Engineer: The target is arsenate reductase, with this sequence: MEIWINPACSKCRSAVSLLDAEGADYTVRRYLEDVPSPEEIRAVLDRLGLEPWDITRTQEAVAKELGLKEWPRDAGSRERWITALSEHPKLIQRPIITAEDGTAVVARSEEAVRDALGRGA

The starting binder is a nanobody, numbered sequentially along its chain: EVQLVESGGGVVQPGGSLRLSCAASGFSSDLNRVYWYRQAAGIERELIARIIGYHNKDYVDSVKGRFTISRDNSENTMYLQMNSLRAEDTGLYYCAKEELGLDFRWEEIWGQGTLVTVSS

Analyst: Every structure and binding outcome here is a model's prediction, and none is an assay measurement.

Engineer: The first candidate combines G53N and H55N in the binder's CDR2. How does it fare?

Analyst: It underperforms the starting design in silico, so the start remains our template. G53 only grazes target D46 and G49, whereas N53 hydrogen-bonds to D46 and the backbone of target L45 and L50. N55, like H55, lies against D46 and bonds to it. However, the pose shifts, and binder R50 loses its salt bridge to target D101. That may outweigh the new bonds, though neither change can be blamed alone.

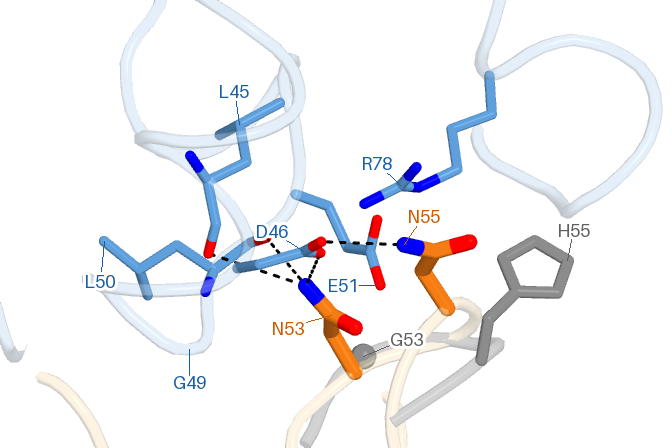
G53N and H55N near target D46 and L50, with the old binder laid onto the new pose, old side chains gray, new ones orange and target residues blue. These views use one predicted model apiece and draw its polar contacts as dashes; the description keeps to bonds found in a majority of the models.

Engineer: What about D103Y in CDR3?

Analyst: Predicted affinity decreases. The aspartate skims target R108, and the tyrosine skims target S109. Such marginal contacts don't explain the drop.

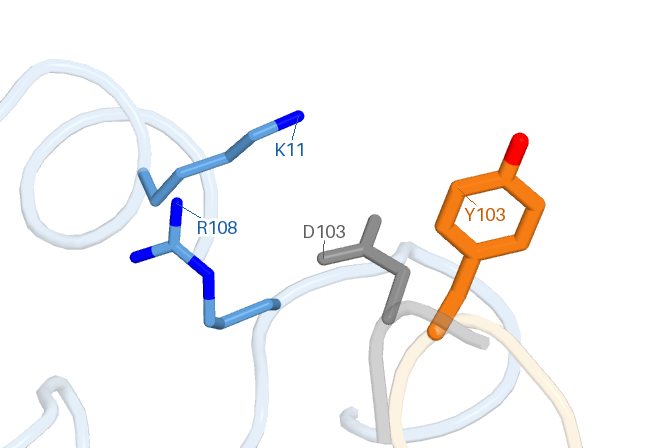
D103Y with target K11 and R108.

Engineer: And N56R in CDR2?

Analyst: It underperforms the template by a wide margin in silico. N56 hydrogen-bonds to target D46, including its backbone, but with arginine the binder cannot be placed reliably. A short amide probably fits where a long, charged side chain cannot.

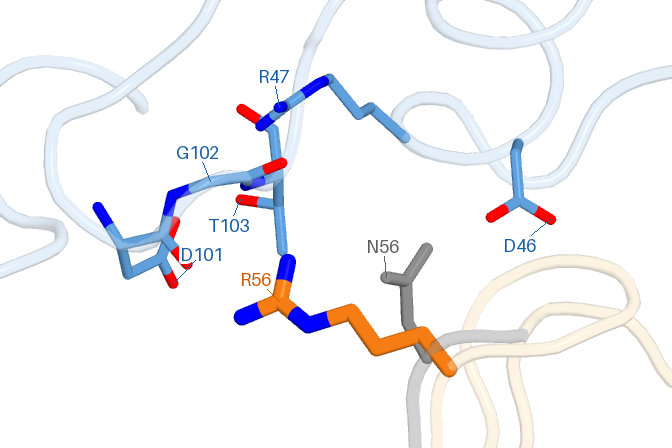
N56R laid onto the template's pose, near target D46 and G102.

Engineer: What does N32L do in CDR1?

Analyst: It lowers predicted affinity. N32 rests against target G49 and hydrogen-bonds to target E51. Leucine is similar in size but has no polar group for that bond, a plausible cost, although this candidate's pose is uncertain.

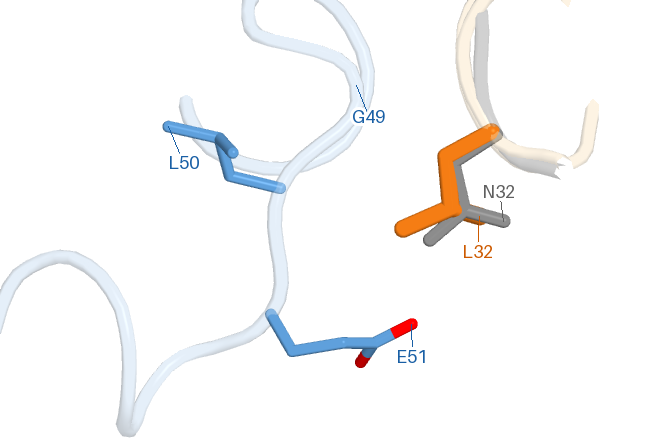
N32L laid onto the template's pose, beside target G49, L50 and E51.

Engineer: How about R105H in CDR3?

Analyst: This candidate outperforms the template in silico and replaces it. Both side chains only brush target S109 and E111, so the contacts offer no clear reason.

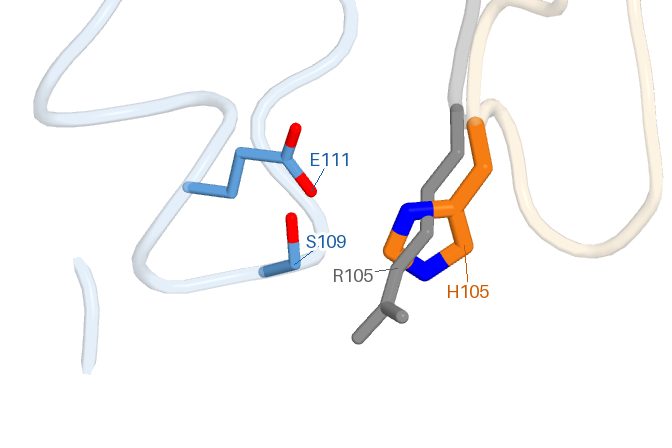
R105H beside target S109 and E111.

Engineer: Suppose we add G53A in CDR2 and F104W in CDR3.

Analyst: Predicted affinity increases, and both changes join the template. A53 settles against target D46, which glycine hardly reaches. W104 keeps the phenylalanine's contacts with target Q93, V106 and R108 while giving up L50, D54 and I55.

Elsewhere, binder N32, R33 and R50 gain hydrogen bonds to the backbone of target G49, A104 and D101, respectively. Binder N32 and Y54 lose their bonds to target E51, and Y54 also loses its bond to D46. The binder may sit better along the target's backbone, but the credit belongs to the pair.

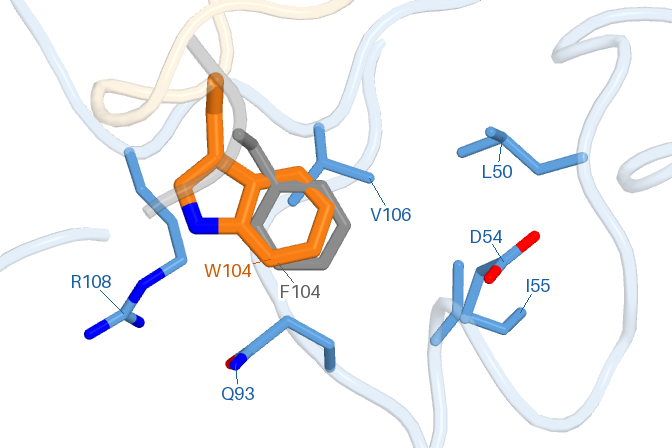
F104W among target L50, D54, I55, Q93, V106 and R108.

Engineer: What happens with R33Y in CDR1?

Analyst: Predicted affinity falls sharply. R33 hydrogen-bonds to the backbone of target L48 and A104, while the tyrosine candidate has no dependable pose. Arginine's flexible reach and branched donor group likely suit those backbone carbonyls better than a rigid ring does.

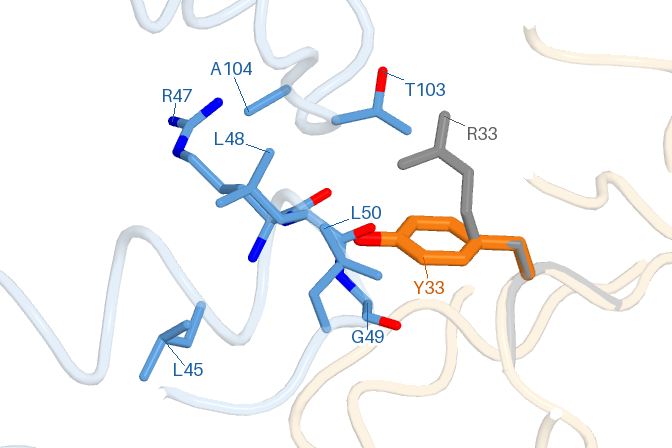
R33Y laid onto the template's pose, near target L48 and A104.

Engineer: How does N56R do on the current template?

Analyst: It underperforms heavily in silico again. Here N56 bonds to the backbone of target D46 and G102, whereas arginine makes only glancing contact with target D101 and G102. Having an acidic neighbor apparently doesn't make up for those lost bonds.

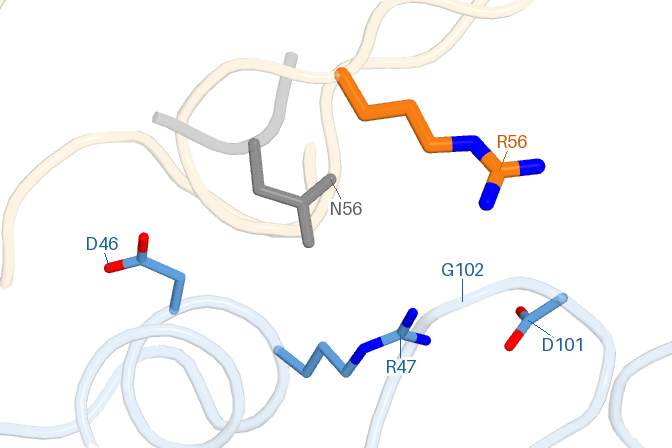
N56R with target D46, R47, D101 and G102.

Engineer: And W106H in CDR3?

Analyst: There is a large decrease in predicted affinity. W106 lies against target L50, and with histidine the binding arrangement is unresolved. The smaller, more polar ring probably covers that leucine poorly.

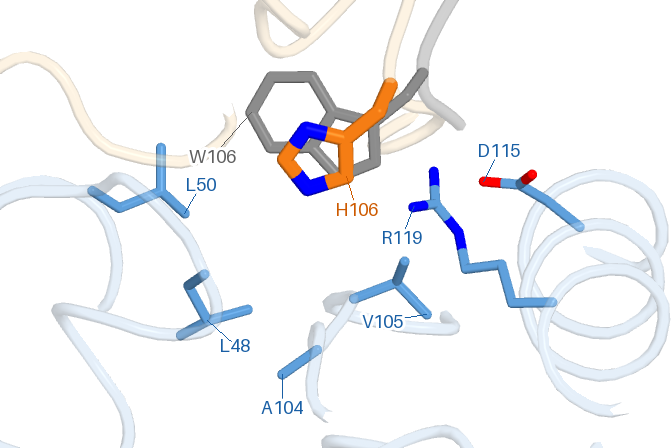
W106H near target L48, L50 and V105.

Engineer: What does A53K bring to CDR2?

Analyst: A steep drop in predicted affinity. Lysine keeps the contact with target D46, adds G49 and forms a salt bridge with E51. But it also approaches the target's positive R78, and binder N56 loses its bonds to the target backbone. Together with the earlier asparagine candidate, this suggests that larger residues here disturb their neighbors.

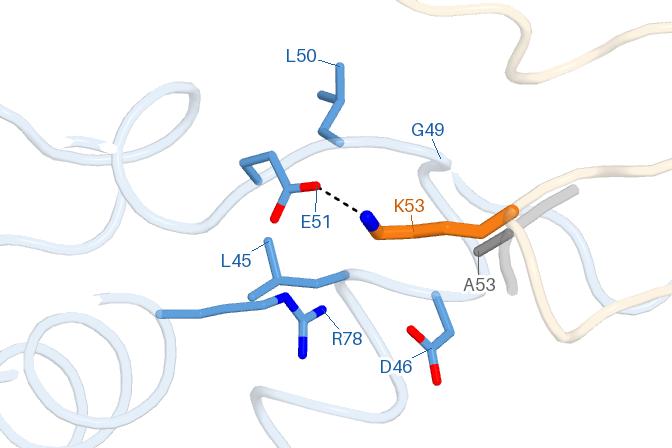
A53K among target D46, G49, E51 and R78.

Engineer: How does L100F in CDR3 compare?

Analyst: It falls far behind the template in silico. Either side chain contacts target L50, but binder D103 loses its backbone hydrogen bond to target S109, and binder H105 loses its packing against target E111. The bulkier ring may displace the rest of the loop.

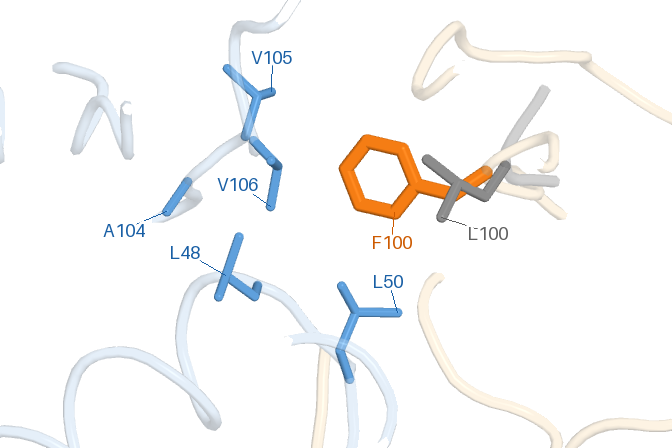
L100F near target L48, L50 and V106.

Engineer: What about R50D in CDR2?

Analyst: Predicted affinity decreases greatly. Binder R50 forms a salt bridge with target D101 and hydrogen-bonds to its backbone. The aspartate candidate cannot be positioned with confidence, plausibly because it would set one negative charge against another.

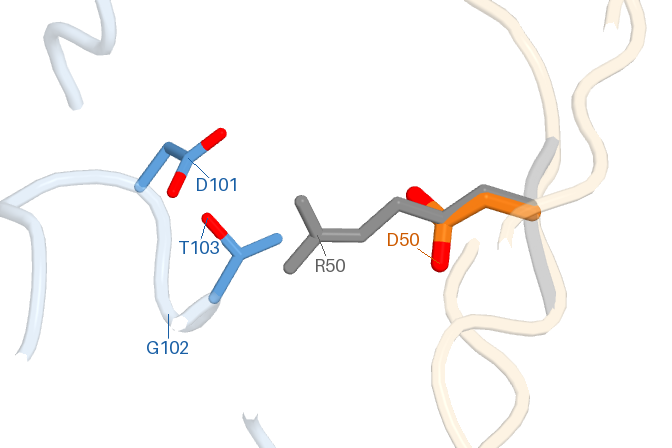
R50D laid onto the template's pose, beside target D101, G102 and T103.

Engineer: And R33K in CDR1 together with I52V in CDR2?

Analyst: The pair strongly underperforms in silico. In the template, R33 bonds to the backbone of target L48 and A104, and I52 leans on target T103. The candidate yields no trustworthy pose. Lysine keeps the charge without arginine's bonding geometry, and valine is shorter than isoleucine, so either or both could be responsible.

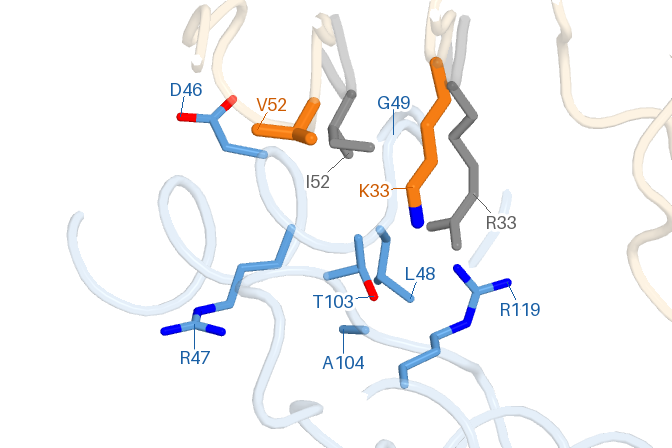
R33K and I52V laid onto the template's pose, near target L48, T103 and A104.

Engineer: What comes of pairing N56V in CDR2 with W106Y in CDR3?

Analyst: Predicted affinity is much lower. V56 loses the bonds to the backbone of target D46 and G102 and scarcely reaches target R47. Y106 trades target L50 for contact with V105 and a hydrogen bond to the L48 backbone. Binder N32 also loses its bond to target G49. The effects can't be separated, though other single changes suggest that both positions are sensitive.

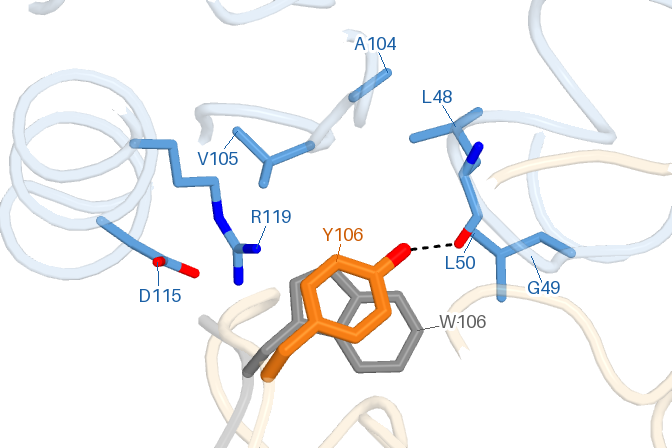
W106Y among target L48, L50 and V105.

Engineer: What if H105R puts arginine back in CDR3?

Analyst: It outperforms the template in silico and is kept. H105 sits against target E111, and arginine holds that contact while adding a salt bridge. Binder E98 also moves away from the like-charged target D115, although binder D103 loses its backbone bond to target S109. Earlier, when histidine is preferred, arginine hardly meets E111. Its advantage may therefore depend on how the binder sits with A53 and W104.

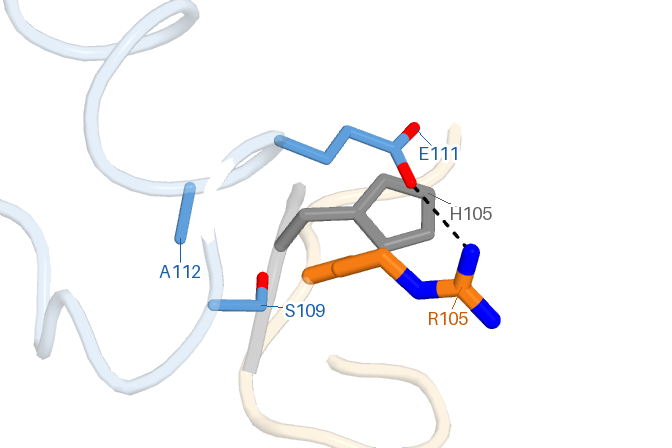
H105R beside target S109, E111 and A112.

Engineer: Which design comes out best overall?

Analyst: The latest template, which differs from the start only by G53A and F104W. Its predicted affinity is far higher than the start's, and its interface is modelled with confidence. Its sequence is: EVQLVESGGGVVQPGGSLRLSCAASGFSSDLNRVYWYRQAAGIERELIARIIAYHNKDYVDSVKGRFTISRDNSENTMYLQMNSLRAEDTGLYYCAKEELGLDWRWEEIWGQGTLVTVSS

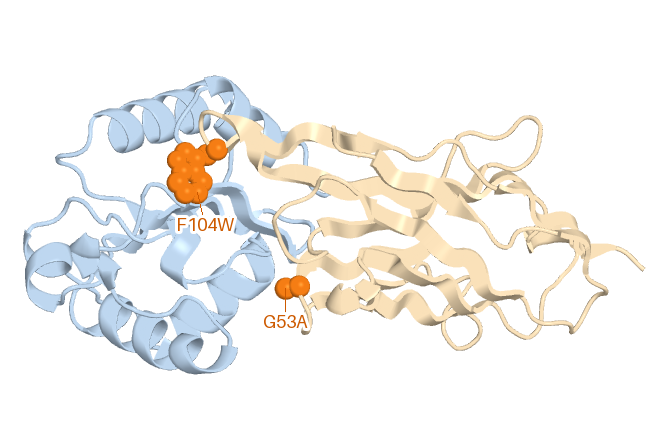
The whole final complex, with the target pale blue, the binder pale orange and the G53A and F104W side chains as orange spheres.

Engineer: So what does this target want from a binder?

Analyst: The predictions favor polar side chains that reach the target's backbone: binder N32 to G49, R33 to L48 and A104, and N56 to D46 and G102. They favor arginine where it can pair with a target acid, as binder R50 does with D101 and, in the final setting, R105 does with E111.

For packing, they favor binder L100 and W106 against target L50, with I52 retained beside target T103. A small alanine at binder position 53, against target D46, is favored jointly with tryptophan at 104, against target Q93, V106 and R108.

They disfavor an acid at binder position 50, a long side chain at 53, phenylalanine at 100, tyrosine at 103, a smaller ring at 106, and the replacements tried at 32, 33 and 56. Even a new hydrogen bond or salt bridge can come with lower predicted affinity when established contacts are lost elsewhere.